The starting design is a nanobody that sits against a patch of Fc receptor-like protein 5 from Percomorphaceae, a site made mostly of strands.

Target: MKATALRIRLLMKVLVVQLAQVQNSYCAQDNGAAFPRVLPNRLQFFEYEFISFNCEFGGSAEWRVMRTLQEITPTNISNWETSAGSGTINPAFSSDSGEYWCEDGDGHRSNALNISVTAGSVILESPVHVTDGDHVTLKCQKKKDSGHPIAEFYKDGLHIKTVYEGNMVISNVSASDEGLYKCYISGAGESPESWLTVRGET

Starting nanobody: EVQLVESGGGVVQPGGSLRLSCAASGFTFSTYNDDWYRQAAGIERELIATIYSNGNTAYVDSVKGRFTISRDNSENTMYLQMNSLRAEDTGLYYCARRTMDSEAKLYWGQGTLVTVSS

Predicted complex (target, then binder):
């Protein structure tokens, strides 16, 4: 009776320790870790948009949305609101550009989103990250939607493609597709730059 | 003073060919994109072809396969070879130059007239 109860308690303690170590491994060093869910589902935004973040990853951990701004801008107007597992920017300004991530009470961190808010008229819509072998869709979007603008796409400062209607698709992406992307629309200007990350299969 | 001068326009029958030239002068930078635009009567000027600083080219669908943009940097001249010309290709053709360095400034030529008629 006592020996069986002690074995069960010891096994439960070992299981709890192993679960904690697995959790730490997933959060600390894994590039496959979760990202905050962002709505709209993109990384570039025009000023005055409403942006929401969600850190509800399941489990019992209480995640919070954290950020580090790219620029220091003093203001008395609060447009950043957080609550349990979520955060909102309303309205967005270029000063809200920066890194956004999820963090729990033990200091475990998700991957970070690099959010750009532009005062310009053009954004590049790209996925947060992609896996080697996927198809990637890039969309050059004009603030004032007036049909199908001619869009030019650039990687690392060099032109790669011009589209006349639709999106740019990169099929079967590889590590060589990693780089700094921007787009341009005649009469509207350039998007911010975004880094495209290509992750290997695990 | 920077300048772009188009030449080579004229009257041609449908199915014919023309070669437009755009001579550039006074430019001191080394990286630029060059464009051809056309303007039909009563219509806004439209981009039809581009040659980029890295030599890539792009065309609108209405001219793809019929027109070829090229550039000779040693002569500071860009070209538009127009083949299989159609009545709807009639218009005033402009060359343009964009810098891709810092200012993104757009420079225009005066235009050359192309008339496609039988």
């Amino acid at each position: 009776m006592k020996a069986t109860a002690l074995r069960i308690r010891l096994l439960m303690k070992v299981l709890v320790v192993q679960l904690a170590q697995v959790q730490n491994s997933y959060c600390a060093q894994d590039n496959g870790a979760a990202f905050p869910r962002v709505l709209p589902n993109r990384l570039q935004f025009f000023e005055y948009e409403f942006i929401s973040f969600n850190c509800e990853f399941g489990g019992s951990a209480e995640w919070r949305v954290m950020r580090t701004l790219q620029e220091i801008t003093p203001t008395n107007i609060s447009n950043w609101e957080t609550s349990a597992g979520s955060g909102t920017i309303n309205p967005a300004f270029s000063s809200d550009s920066g890194e956004y991530w999820c963090e729990d009470g033990d200091g475990h961190r998700s991957n970070a989103l690099n959010i750009s808010v532009t005062a310009g008229s053009v954004i590049l819509e790209s996925p947060v990250h992609v896996t080697d072998g996927d198809h990637v869709t890039l969309k050059c979007q004009k603030k004032k939607d007036s049909g199908h603008p001619i869009a030019e796409f650039y990687k690392d400062g060099l032109h790669i493609k011009t589209v006349y209607e639709g999106n740019m698709v990169i099929s079967n992406v590889s590590a060589s597709d990693e780089g700094l992307y921007k787009c341009y629309i005649s009469g509207a200007g350039e998007s911010p730059e975004s880094w495209l990350t290509v992750r290997g299969e695990t | 003073e920077v300048q772009l001068v188009e030449s080579g326009g004229g009257v041609v029958q449908p199915g014919g060919s023309l070669r437009l030239s755009c001579a550039a002068s006074g430019f001191t930078f080394s990286t630029y994109n060059d464009d051809w635009y056309r303007q039909a009567a009563g219509i806004e000027r439209e981009l039809i072809a581009t040659i980029y600083s890295n030599g890539n080219t792009a065309y609108v669908d209405s001219v793809k396969g019929r027109f070829t943009i090229s550039r000779d940097n040693s002569e500071n001249t860009m070209y538009l070879q127009m083949n299989s010309l159609r009545a709807e290709d009639t218009g005033l053709y402009y060359c343009a130059r964009r810098t891709m360095d810092s200012e993104a400034k757009l420079y225009w030529g005066q235009g050359t007239l192309v008339t496609v008629s039988s």

Numbering runs sequentially along each chain, not by an antibody scheme; every residue named from 150 upward is the target's, and the rest are the binder's. The binder's CDR2 loop lies along E152, H159, T162 and Y164, while CDR1 and CDR3 meet at Y154 and CDR3 also reaches E152. Framework residues L47 and V60 touch I150 and Y164, respectively. All structures and binding changes here are computed predictions, not laboratory measurements. Each candidate is compared with the parent sequence, the best design so far.

The first candidate combines A58S in CDR2, where alanine touches target T162, with M100F in CDR3, where methionine rests against Y154. The pair is predicted to weaken binding and is set aside. No reliable placement emerges, so either the added polarity or the rigid ring could be responsible.

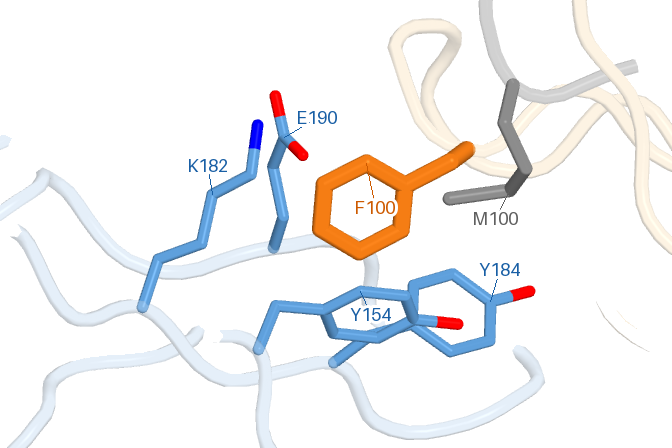
M100F beside target Y154, K182, Y184 and E190, with the old side chain gray, the new one orange and target residues blue. These views use one predicted model apiece and draw its polar contacts as dashes; the text counts only contacts that most of the models share.

Next come Y52F and R98L. Binder Y52 hydrogen-bonds to E152 and T162 and leans on E152 and H159, while R98 forms a salt bridge with E152. The prediction: a far worse binder. Leucine cannot pair with a carboxylate, a plausible cost, although the two swaps are not separated.

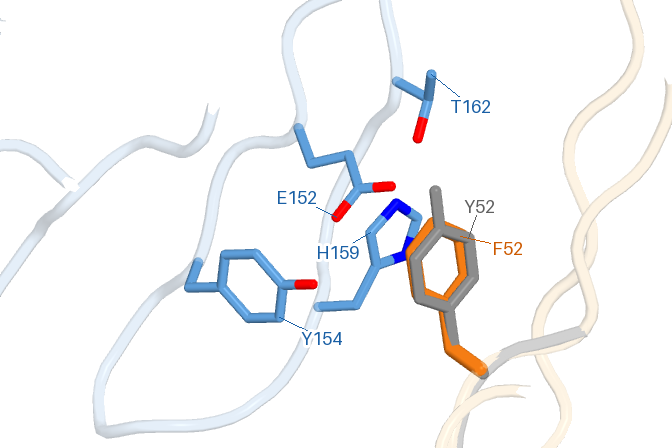
Y52F laid onto the parent pose, near target E152, Y154, H159 and T162.

N54L replaces a CDR2 asparagine that hydrogen-bonds to the backbone of target H159. Predicted affinity is severely compromised. Leucine is similar in size but has no amide, suggesting that the polar contact matters.

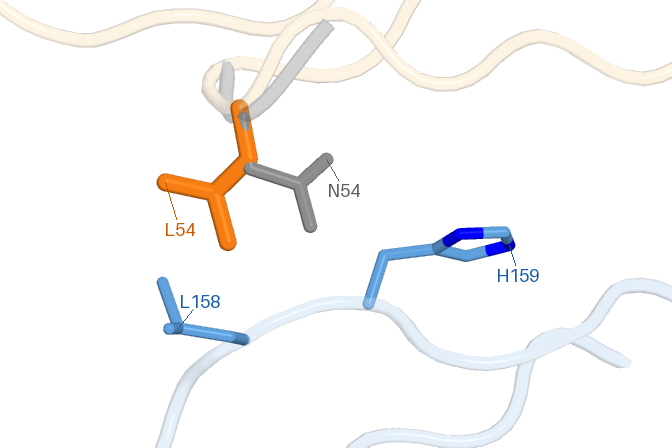
N54L overlaid on the parent pose, beside target L158 and H159.

A58Y enlarges the residue touching target T162, and R98I replaces the partner of E152. When both are modeled, the complex is destabilized, and its geometry is uncertain. The lost charge is a likely contributor, leaving the tyrosine's own effect unknown.

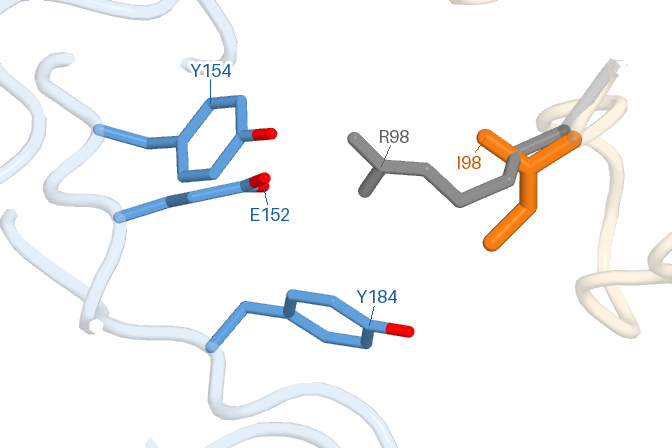
R98I on the parent pose, with target E152, Y154 and Y184.

Y59H alters a CDR2 residue whose backbone hydrogen-bonds to target Y164. The swap is predicted to leave binding about the same, so the parent sequence stays. Histidine keeps the bond, as expected of a contact made by the main chain.

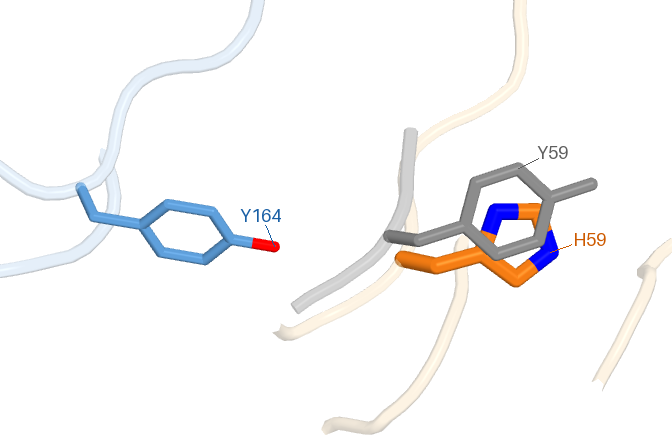
Y59H next to target Y164.

N33H changes the CDR1 residue that hydrogen-bonds to target Y154, while S102D changes a CDR3 residue with no lasting contact. The computed result: a worse binder, without a dependable pose. Histidine may not reproduce asparagine's bonding geometry, but the added negative charge could also contribute.

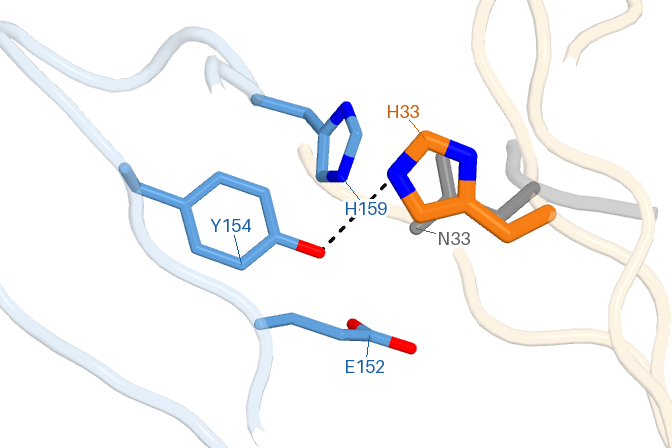
N33H among target E152, Y154 and H159.

N56F replaces a CDR2 asparagine that lies against target H159 and hydrogen-bonds to both its backbone and its side chain. Predicted affinity falls sharply. A phenyl ring can make neither bond, and its bulk may be hard to accommodate.

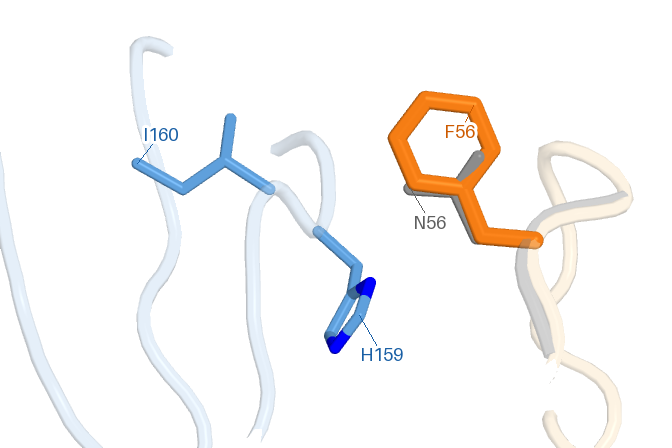
N56F laid onto the parent pose, beside target H159 and I160.

N56D and R98K make subtler changes to the partners of target H159 and E152. When they are modeled, the complex is greatly destabilized. Aspartate lacks the amide's hydrogen-bond donor, and lysine keeps arginine's charge without its reach or forked tip; either difference could matter.

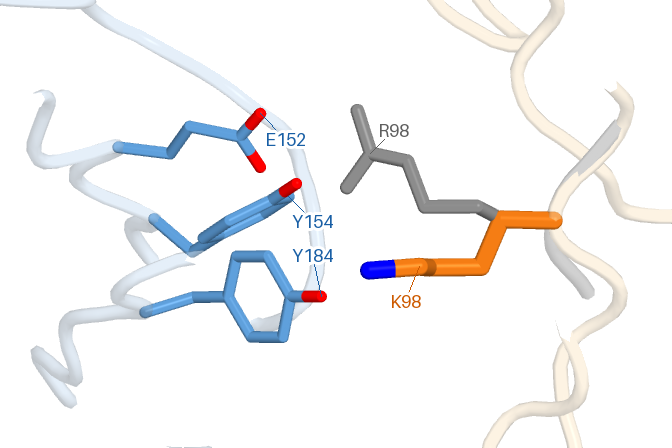
R98K overlaid on the parent pose, near target E152, Y154 and Y184.

D35Y, at a CDR1 position with no regular target contact, is paired with Y52F, which removes the hydroxyl bonded to E152 and T162. Binding is predicted to weaken greatly. A large ring at 35 might crowd the interface, though no trustworthy structure is available to show it.

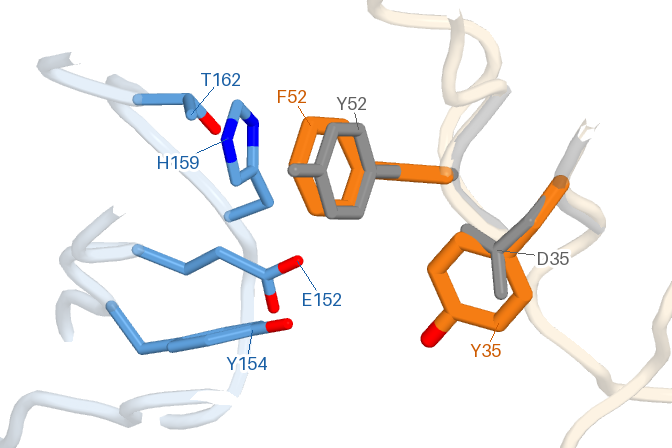
Y52F and D35Y on the parent pose, with target E152, Y154, H159 and T162.

R98H changes only the residue that forms the salt bridge to target E152. The prediction: a much worse binder. Histidine is shorter and mostly neutral, so this isolated swap supports a need for a long, positive side chain.

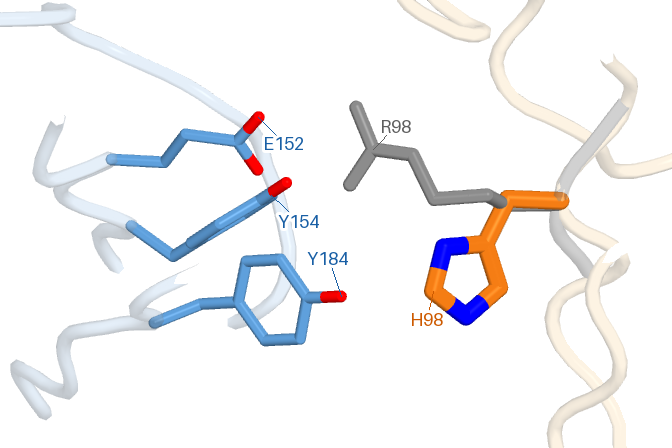
R98H laid onto the parent pose, near target E152, Y154 and Y184.

Y52F with R98K alters two partners of target E152 while keeping a ring and a positive charge. Expected affinity is badly compromised. Lysine may be a poor substitute in the salt bridge, although this pairing cannot assign the loss to one swap.

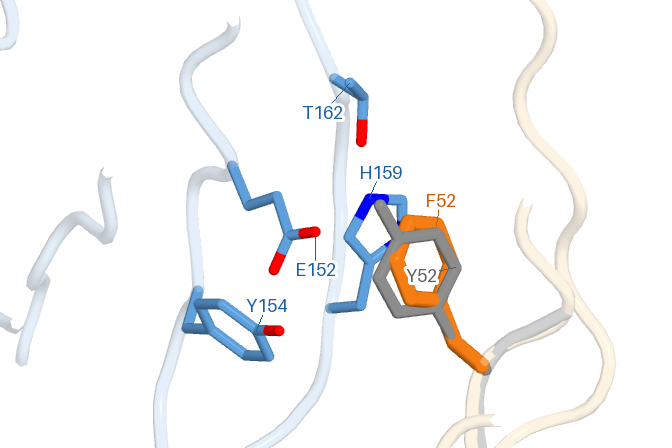
Y52F overlaid on the parent pose, among target E152, Y154, H159 and T162.

N54Y and Y59W enlarge the residues that hydrogen-bond to target H159 and Y164, respectively. In the model, the complex is strongly destabilized. Since position 59 tolerates histidine and binds through its backbone, losing the amide at 54 is the likelier cause.

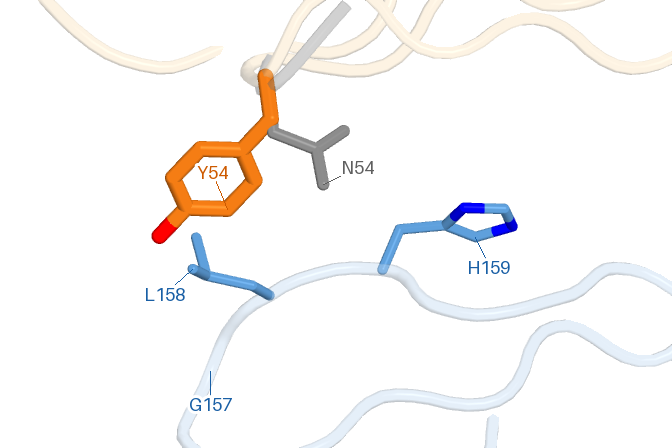
N54Y on the parent pose, beside target G157, L158 and H159.

N54T and R98K replace the partners of the target's H159 backbone and E152 with residues of the same broad classes. The pair is predicted to weaken binding greatly, and the starting design remains the parent sequence. Polarity and charge alone appear insufficient, perhaps because these bonds need precise reach and direction.

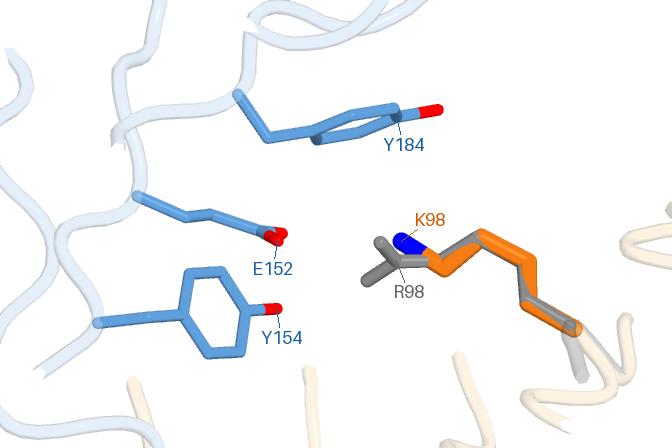
R98K laid onto the parent pose, with target E152, Y154 and Y184.

A104M and L106E change two CDR3 residues, neither in steady contact with the target. The computed result: a better binder, which becomes the parent sequence. M104 now rests against target Y184, while E106 finds no consistent partner. Covering the aromatic ring with a longer nonpolar side chain may explain the gain, but neither swap is tested alone.

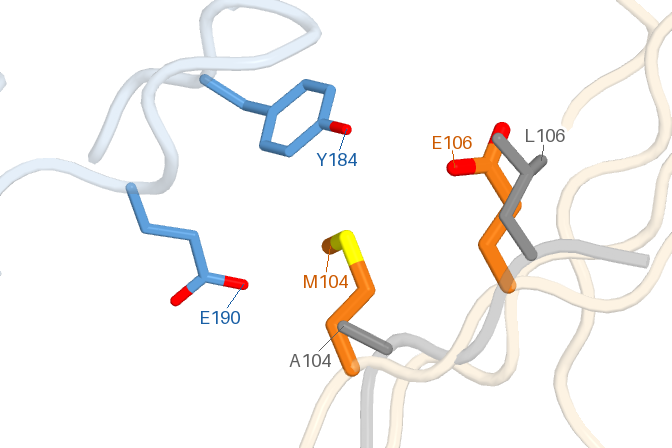
A104M and L106E near target Y184 and E190.

Y52F, at the residue bonded to target E152 and T162, now accompanies M104L, at the contact with Y184. Predicted affinity improves, and both swaps are carried forward. F52 gives up the hydrogen bonds, stays against E152 and H159, and also touches Y154; L104 still meets Y184. Either could supply the gain through a closer fit. The hydroxyl is dispensable here, suggesting that the earlier Y52F candidates suffer from their companion swaps or their different parent.

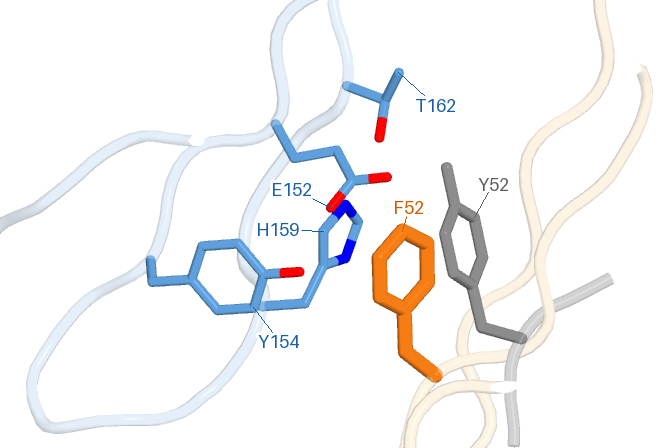
Y52F among target E152, Y154, H159 and T162.

N54P puts proline in place of the asparagine bonded to the target's H159 backbone. When it is modeled, the complex is destabilized, so asparagine stays. Proline makes no persistent contact, and as with the other swaps at 54, the missing amide is a likely cost.

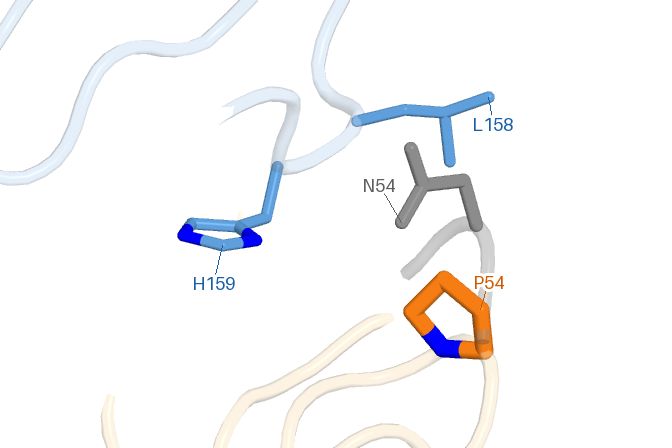
N54P beside target L158 and H159.

A58F puts a phenyl ring where alanine touches target T162. The swap is predicted to strengthen binding and is kept. F58 spans I150, T162 and Y164, probably covering surface that alanine cannot reach. The backbone hydrogen bond to Y164 passes from binder Y59 to D61, and L104 gains contact with G189. The earlier loss with the similar A58Y may therefore reflect its companion, R98I, or tyrosine's hydroxyl.

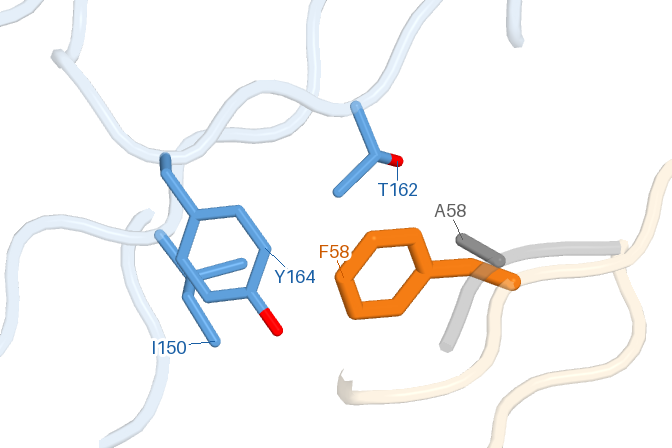
A58F with target I150, T162 and Y164.

This candidate is the best of the series. It carries Y52F, A58F, A104L and L106E and is predicted to bind far better than the start, with a confidently modeled interface.

Final nanobody: EVQLVESGGGVVQPGGSLRLSCAASGFTFSTYNDDWYRQAAGIERELIATIFSNGNTFYVDSVKGRFTISRDNSENTMYLQMNSLRAEDTGLYYCARRTMDSELKEYWGQGTLVTVSS

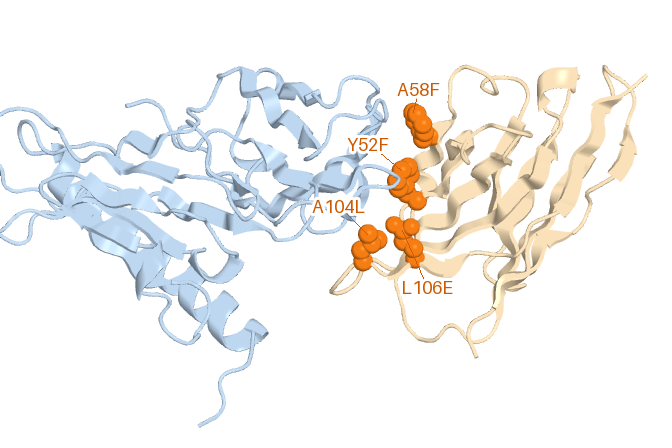
The whole final complex, with the target pale blue, the binder pale orange and side chains that differ from the start as orange spheres.

For this target, the predictions favor precise polar contacts accompanied by nonpolar ones. Keep the binder's asparagines at 54 and 56 against target H159, and arginine at 98 against E152. Binder N33 and M100 both engage Y154 and are worth retaining, though the evidence comes from paired swaps. Around them, the models favor phenylalanine at 58 across I150, T162 and Y164, an aromatic ring at 52, and a sizable aliphatic residue such as leucine at 104, over Y184, G189 and E190. In the final model, binder E106 and Y37 also hydrogen-bond to Y184 and S186, respectively, although their separate contributions are unknown.

The predictions argue against hydrophobic replacements at 54 or 56 and neutral ones at 98, and every candidate with lysine at 98 also fares poorly. Binder D35 sits near the like-charged E152, but the only candidate that removes this charge, using a bulky tyrosine, is predicted to bind far worse. Added bulk is favored where it reaches uncovered target surface while leaving the asparagine and arginine contacts intact.